An isoleucine ringed by hydrophobic binder side chains marks this site on SirA, the sporulation inhibitor of replication protein from Bacillales. The site also offers leucines, tyrosines and several acidic residues to a 90-residue minibinder.

Target sequence: MIVKELYMDCFRYEESSLAHYIYHLLAEKKISLEDNFSIKDLDRADHQKVKELIQNNVLGFHKVSIFSLKMNQKDFVFIFAANDREAIQFYTNTFHQNPLNCHEYSLDYQLDRGNGVIAFRDMRKEFKSFPAIAGFCERER

Starting binder: DRMTEEEAIEILRNFLRNFGFEISEERLRQFLNFLRKKFQKRPGESFRVVFAKGMYIEFFPDGSFRVVVKIPTREMLRGFIRFLLMFLLQ

A model of the two together, with the target as the first chain:
Amino acid sequence: MIVKELYMDCFRYEESSLAHYIYHLLAEKKISLEDNFSIKDLDRADHQKVKELIQNNVLGFHKVSIFSLKMNQKDFVFIFAANDREAIQFYTNTFHQNPLNCHEYSLDYQLDRGNGVIAFRDMRKEFKSFPAIAGFCERER
Amino acid sequence: DRMTEEEAIEILRNFLRNFGFEISEERLRQFLNFLRKKFQKRPGESFRVVFAKGMYIEFFPDGSFRVVVKIPTREMLRGFIRFLLMFLLQ
């Protein structure tokens, strides 16, 4: 697959991580738009710099992520937010307590809601504004 | 049908070859181990990692797998690479 095609698909389909990876490799002239993309090219990246590019959203993807926030020993809440700080702030404002932890999940992670399995990316479409509570779950440890 | 890790790796390598990509068996093994550690919900229960419609890996407690890959699509490739980047950026 040609780098240009993959890069354009990233913008069309909102693939922030891969887009920033390609951006970084192009900027450092380790690949060109006319090259065939290789998985080995991902190993040539400065991963810390790519993490910073993604975190800073240099390419301007306006995406909402999904976070799992631990409420107590077994209860969790999932929150759609732009980043972990926003998710934690929203949680604290809503529940008047700090969460025990906060972990980002992939939007393509699927949950069984008892009546079927849905990915967070599809569940996100059900919401009009963010941040928002996606749902609650209980986990026994 | 349940399969071994080696069989799962071969299916994933063949999937990537449809797009002209190569990845070592060792790298895929590390990736599968990463996915198990990151997404396992409960000890003793199977779970799925879904890359796209028509493509998922089911992880079983006994170490076996179920890998489904229908006709390869760019959507599946994007989903797979998204998870691969989680591994590489950890």
């Amino acid at each position: 697959m040609i780098v240009k095609e993959l890069y354009m698909d990233c913008f069309r389909y909102e693939e922030s991580s891969l887009a920033h990876y390609i951006y970084h490799l192009l900027a450092e002239k380790k690949i060109s738009l006319e090259d065939n993309f290789s998985i080995k090219d991902l190993d040539r990246a400065d991963h810390q710099k790519v993490k910073e590019l993604i975190q800073n959203n240099v390419l301007g993807f306006h995406k909402v992520s999904i976070f799992s926030l631990k409420m107590n020993q077994k209860d969790f809440v999932f929150i759609f937010a732009a980043n972990d700080r926003e998710a934690i702030q929203f949680y604290t404002n809503t529940f008047h307590q700090n969460p025990l932890n906060c972990h980002e999940y992939s939007l393509d992670y699927q949950l069984d809601r008892g009546n079927g399995v849905i990915a967070f990316r599809d569940m996100r479409k059900e919401f009009k504004s963010f941040p928002a509570i996606a749902g609650f779950c209980e986990r026994e440890r | 049908d349940r399969m071994t890790e080696e069989e799962a790796i071969e299916i994933l390598r063949n999937f990537l070859r449809n797009f002209g990509f190569e990845i070592s068996e060792e790298r895929l093994r590390q990736f599968l181990n990463f996915l198990r550690k990151k997404f396992q919900k409960r000890p003793g229960e199977s779970f799925r990692v879904v890359f796209a419609k028509g493509m998922y890996i089911e992880f079983f407690p006994d170490g076996s797998f179920r890998v489904v890959v229908k006709i390869p699509t760019r959507e599946m490739l994007r989903g797979f690479i998204r998870f691969l980047l989680m591994f590489l950026l950890q």

All structures and binding effects here are computed, not measured. Each trial mutates the binder and is compared with the best design so far; mutations carry forward only where stated.

## Trial 1

Problem: What does leucine 85 to valine do in helix 3?

Solution: It is predicted to diminish binding. The shorter side chain keeps target Ser17 and Tyr21 but loses Leu18 and Leu42, which may cost hydrophobic packing in this design.

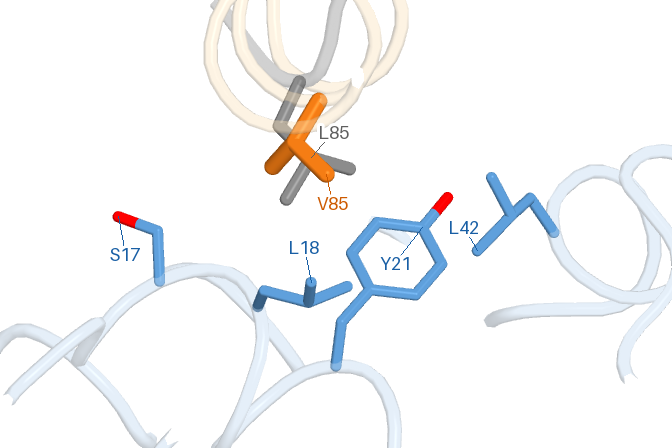
Leucine 85 (gray) to valine (orange), with target Ser17, Leu18, Tyr21 and Leu42 (blue). Only one of the repeated predictions is pictured each time, with dashes for its possible hydrogen bonds; the discussion ignores those that don't recur across predictions.

## Trial 2

Problem: How does lysine 41 to arginine fare in a loop?

Solution: Predicted binding is unchanged. Lysine only grazes target Tyr109 and Gln110, and arginine finds no lasting partner, so little seems at stake.

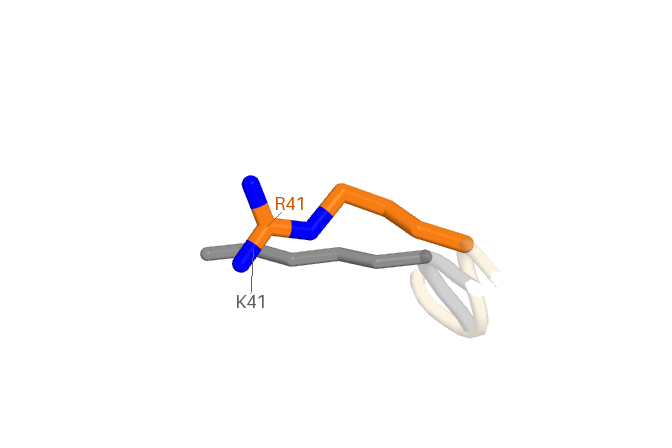
Lysine 41 to arginine, with no target residue close by.

## Trial 3

Problem: What follows from phenylalanine 21 to methionine with leucine 88 to lysine?

Solution: The pair is predicted to boost binding and is carried forward. In the loop, methionine retains target Phe37 and Ile39 but leaves Ser38. In helix 3, lysine still lies against target Leu42, trading a backbone hydrogen bond to His47 for a salt bridge with Asp43. Its hydrocarbon stem and charged tip plausibly suit this mixed surface, though neither mutation is tested alone.

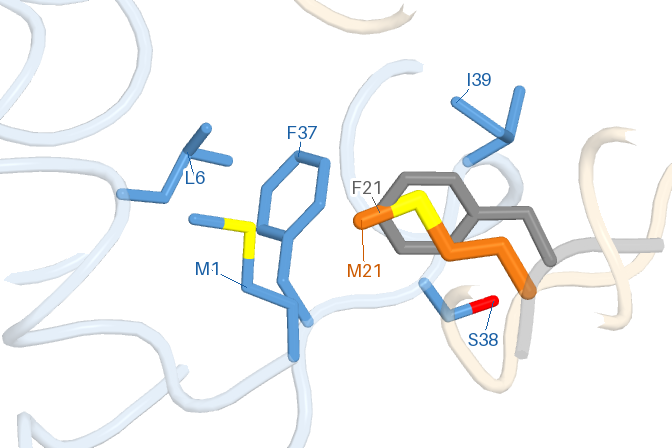
Phenylalanine 21 to methionine, with target Phe37, Ser38 and Ile39.

## Trial 4

Problem: What about phenylalanine 19 to isoleucine with arginine 82 to lysine?

Solution: Predicted binding is greatly reduced. Position 19, in helix 1, loses its backbone hydrogen bond with target Met1. In helix 3, lysine pairs with target Asp108 instead of Glu15 and sits near the like-charged Arg121. Either change could be responsible.

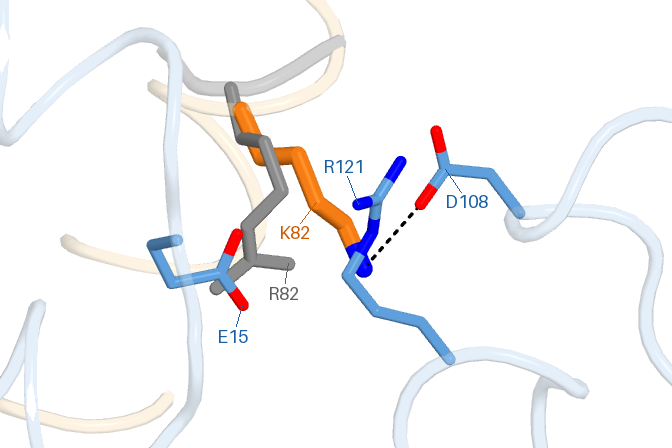
Arginine 82 to lysine, with target Glu15, Asp108 and Arg121.

## Trial 5

Problem: How do lysine 88 to isoleucine and leucine 89 to glutamate fare at the end of helix 3?

Solution: Predicted binding holds level. Isoleucine keeps target Leu42 without the Asp43 salt bridge, while glutamate keeps Tyr21 but loses Lys51. The contacts do not explain this tolerance.

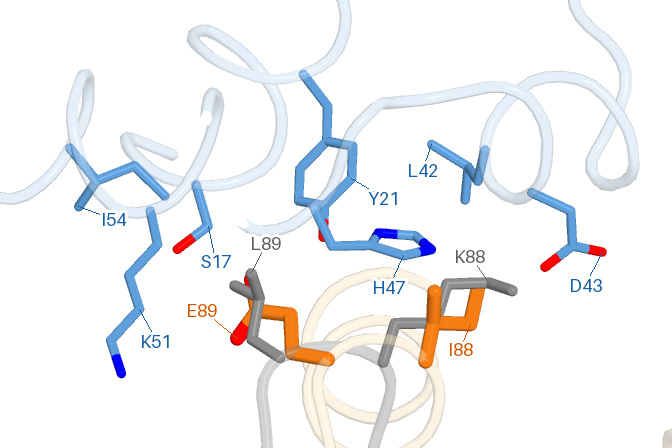
Lysine 88 to isoleucine and leucine 89 to glutamate, with target Tyr21, Asp43 and Lys51.

## Trial 6

Problem: What does arginine 78 to alanine do in helix 3?

Solution: It makes no clear difference in silico. Alanine gives up the salt bridge with target Asp9 and the packing against Tyr13, and only brushes Glu15. New contacts elsewhere, with target Met1 and Gln110, may compensate.

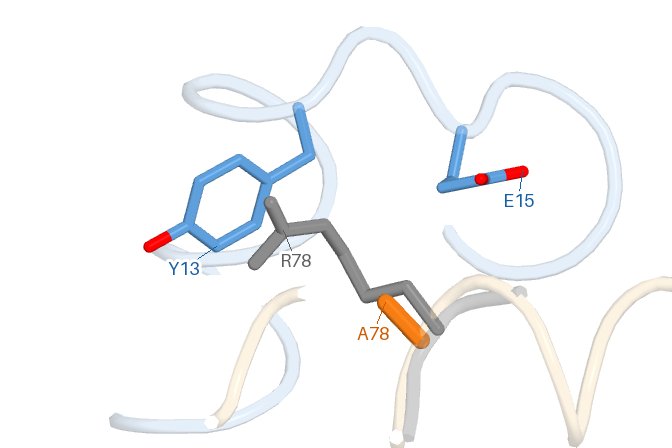
Arginine 78 to alanine, with target Tyr13 and Glu15.

## Trial 7

Problem: What comes of phenylalanine 19 to valine with arginine 74 to methionine?

Solution: The variant is predicted to bind far more weakly. Valine loses the backbone hydrogen bond with target Met1. Uncharged methionine, in helix 3, touches target Met1 and Asp9 but cannot replace the salt bridges to Glu5 and Asp9. The binder also shifts, further obscuring each mutation's share.

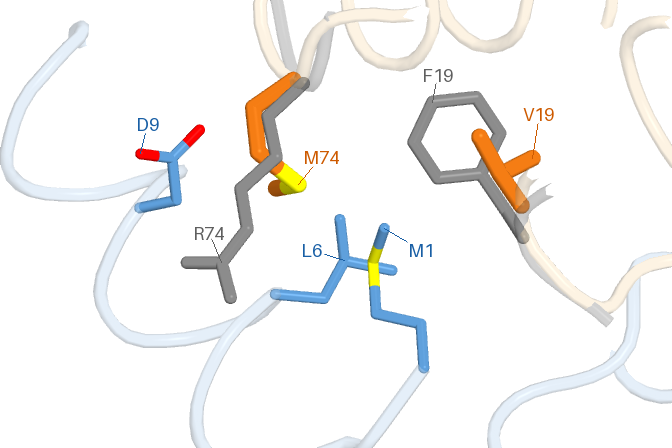
Phenylalanine 19 to valine and arginine 74 to methionine, with target Met1, Leu6 and Asp9.

## Trial 8

Problem: What about arginine 82 to glutamine with leucine 89 to valine?

Solution: The pair is expected to hurt badly. Glutamine lacks the charge that paired with target Glu15, and valine is shorter than the leucine that reached Tyr21 and Lys51. These are only possible causes, since the complex cannot be modelled reliably.

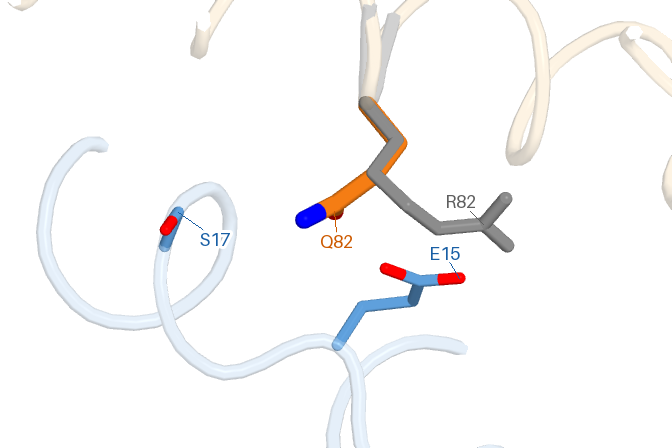
Arginine 82 to glutamine, overlaid on the earlier pose, with target Glu15 and Ser17.

## Trial 9

Problem: How does isoleucine 23 to phenylalanine fare in a loop?

Solution: It underperforms in silico. Both side chains rest on target Ile39, but binder Leu89 loses its packing against target Lys51. The bulkier ring may subtly alter how the binder sits.

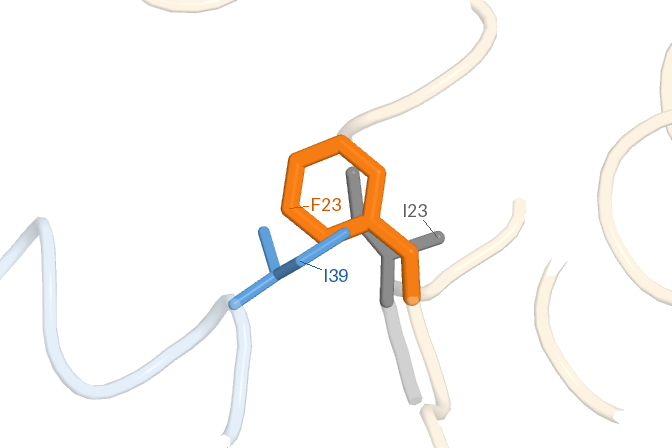
Isoleucine 23 to phenylalanine, with target Ile39.

## Trial 10

Problem: What follows from leucine 85 to valine with leucine 89 to tryptophan?

Solution: Predicted binding is sharply reduced, and the binder's placement becomes uncertain. Both leucines meet target Tyr21 beforehand, so shrinking one while enlarging the other may spoil the fit around that ring.

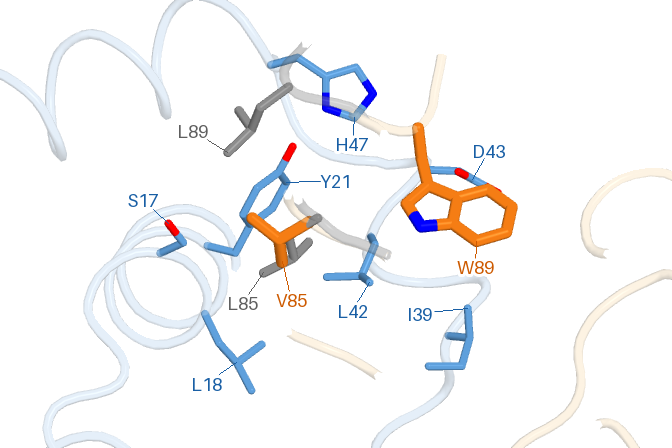
Leucine 85 to valine and leucine 89 to tryptophan, overlaid on the earlier pose, with target Tyr21, Leu42 and His47.

## Trial 11

Problem: What does isoleucine 81 to leucine do in helix 3?

Solution: Predicted binding is improved, and the mutation is kept. Leucine holds on to target Leu18 and reaches Leu6 in place of Ile39. Meanwhile binder Leu16 picks up target Ile39, and binder Val50 gains packing and a backbone hydrogen bond with target Gln110. The two side chains are equal in size, so branching farther from the backbone probably fits this hydrophobic patch better.

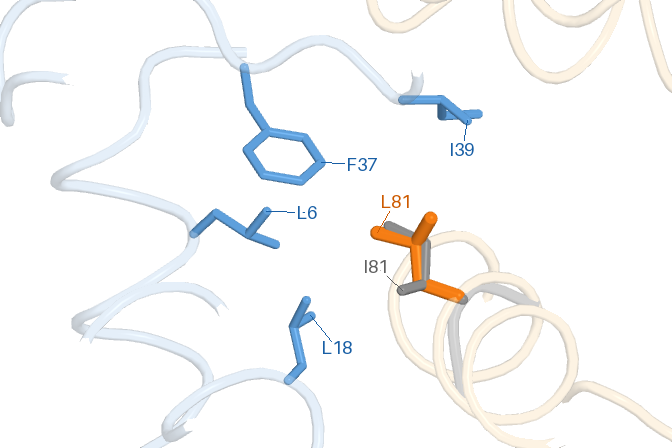
Isoleucine 81 to leucine, with target Leu6, Leu18, Phe37 and Ile39.

## Trial 12

Problem: What comes of lysine 38 to aspartate with lysine 41 to histidine?

Solution: Together they are predicted to diminish binding. Aspartate, in helix 2, gains a hydrogen bond to target His103, but histidine loses lysine's bond to the Gln110 backbone. The binder moves, and its Val50 leaves target Gln110 and Val117. These losses apparently outweigh the gain.

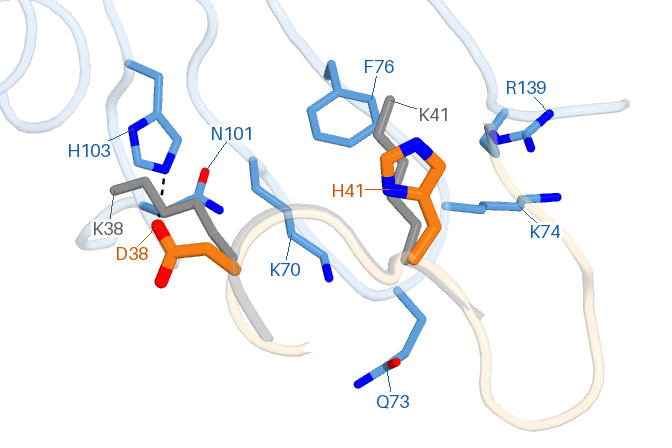
Lysine 38 to aspartate and lysine 41 to histidine, with target Lys70, Gln73 and His103.

## Trial 13

Problem: How does arginine 78 to lysine fare?

Solution: It underperforms severely in silico, yielding no dependable complex. Arginine pairs with target Asp9 and lies against Tyr13 and Glu15. Losing those contacts is not a sufficient explanation, because alanine is tolerated in the earlier design of trial 6.

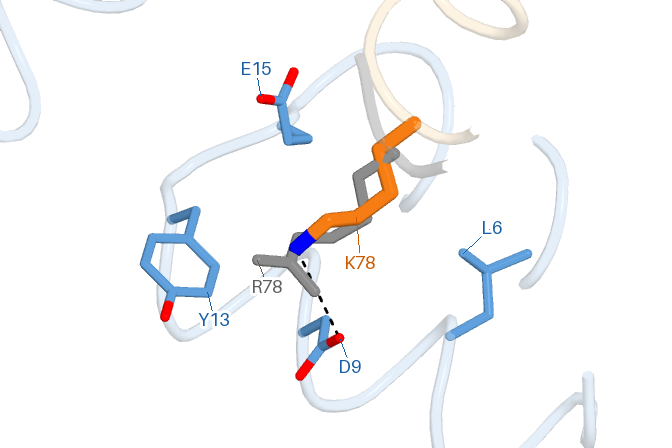
Arginine 78 to lysine, with target Asp9, Tyr13 and Glu15.

## Trial 14

Problem: What does arginine 74 to lysine do?

Solution: Predicted binding is essentially unchanged. Lysine still touches target Met1 and forms a salt bridge with Glu5 instead of Asp9, suggesting that either acid can serve.

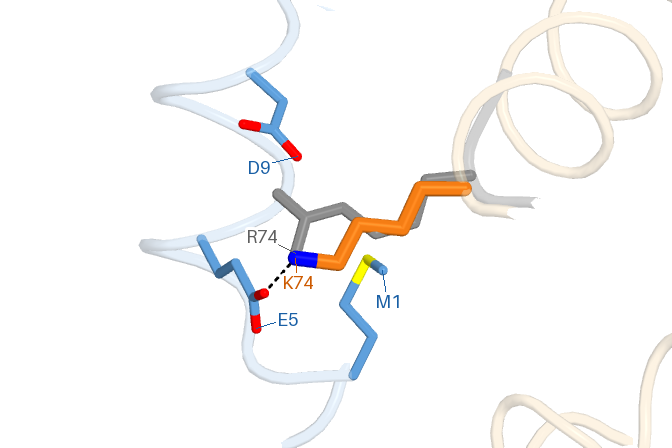
Arginine 74 to lysine, with target Met1, Glu5 and Asp9.

## Trial 15

Problem: What about methionine 21 to valine with glutamate 22 to phenylalanine?

Solution: These loop mutations are expected to hurt greatly. Valine retains target Ile39 but loses Phe37, while position 22 only skims Ile39 before and after. Binder Val50 also leaves target Gln110. Valine's shorter reach may matter, but its effect is not isolated.

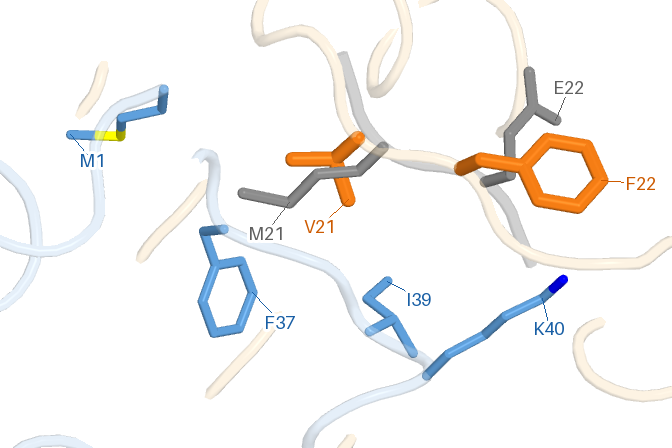
Methionine 21 to valine and glutamate 22 to phenylalanine, with target Phe37 and Ile39.

## Trial 16

Problem: What follows from arginine 82 to lysine with leucine 84 to proline?

Solution: The variant is predicted to bind much more weakly, with no trustworthy placement. Beforehand, arginine bridges target Glu15 and Asp108, and leucine covers Ile39. Proline may distort helix 3, and lysine may not span both acids.

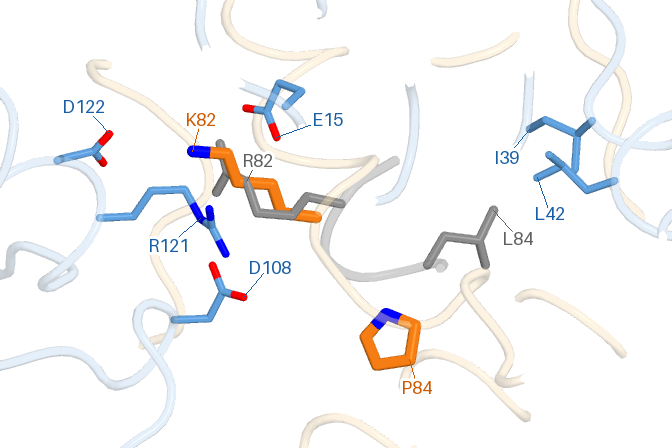
Arginine 82 to lysine and leucine 84 to proline, overlaid on the earlier pose, with target Glu15, Ile39 and Asp108.

## Trial 17

Problem: What comes of arginine 27 to leucine with leucine 85 to valine?

Solution: The pair outperforms the best design so far in silico and is carried forward. Position 27, in helix 2, gives up its salt bridge with target Asp43 and just grazes Ile39. Valine again loses target Leu18 and Leu42, but binder Leu84 now covers the latter. Since valine alone underperforms in trial 1, either the partner mutation or the intervening changes probably matter. Binder Lys88, for example, already pairs with target Asp43 and may make the arginine dispensable.

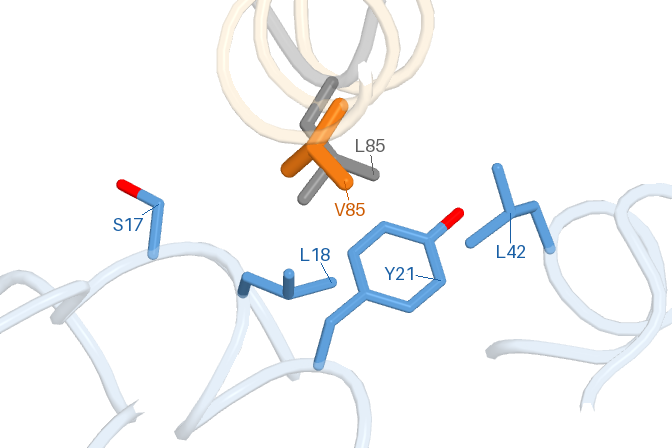
Leucine 85 to valine, with target Ser17, Leu18, Tyr21 and Leu42.

## Trial 18

Problem: How do arginine 78 to proline and leucine 89 to glutamate fare?

Solution: Predicted binding is steeply reduced. Proline touches target Leu6 and Glu15 but loses Asp9 and Tyr13, and may strain the helix. Glutamate keeps target Tyr21 while losing His47, Val50 and Lys51. Its tolerance in trial 5 casts suspicion on proline, without proving the case.

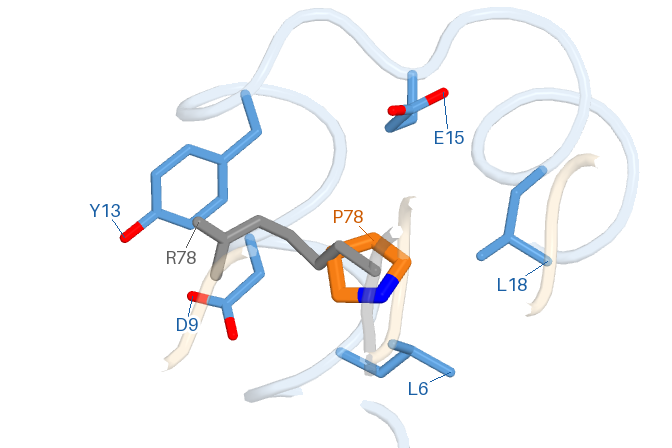
Arginine 78 to proline, with target Leu6, Asp9, Tyr13 and Glu15.

## The overall best design

The design from trial 17 is predicted to bind far more tightly than the start. It carries phenylalanine 21 to methionine, arginine 27 to leucine, isoleucine 81 to leucine, leucine 85 to valine and leucine 88 to lysine.

Final binder: DRMTEEEAIEILRNFLRNFGMEISEELLRQFLNFLRKKFQKRPGESFRVVFAKGMYIEFFPDGSFRVVVKIPTREMLRGFLRFLVMFKLQ

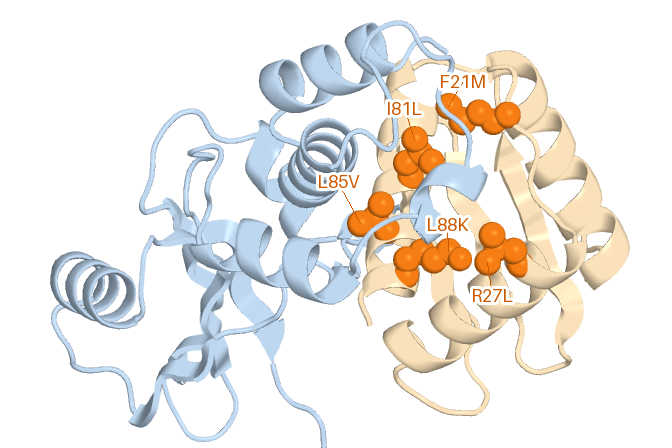
The final complex, with the target pale blue, the binder pale orange and mutated side chains as orange spheres.

## What SirA wants from a binder

The predictions favor a well-fitted hydrophobic face on helix 3: binder Leu81 against target Leu6 and Leu18, binder Leu84 against target Ile39 and Leu42, and aliphatic residues at 85 and 89 around target Tyr21. The preferred size at 85 seems to depend on context. Binder Met21 and Ile23 extend this packing over target Phe37 and Ile39, while binder Phe19 hydrogen-bonds through its backbone to target Met1.

They also favor positive charges facing the target's acids: arginine at binder position 82 for Glu15, and arginine or lysine at 74 for Glu5 or Asp9. Binder Arg78 and Lys88 suit target Asp9 and Asp43, although each salt bridge is lost in one variant without predicted cost.

They argue against lysine at binder position 78 and phenylalanine at 23. Paired mutations also caution against proline in helix 3, replacing arginine 82, and short branched residues at 19 or 21.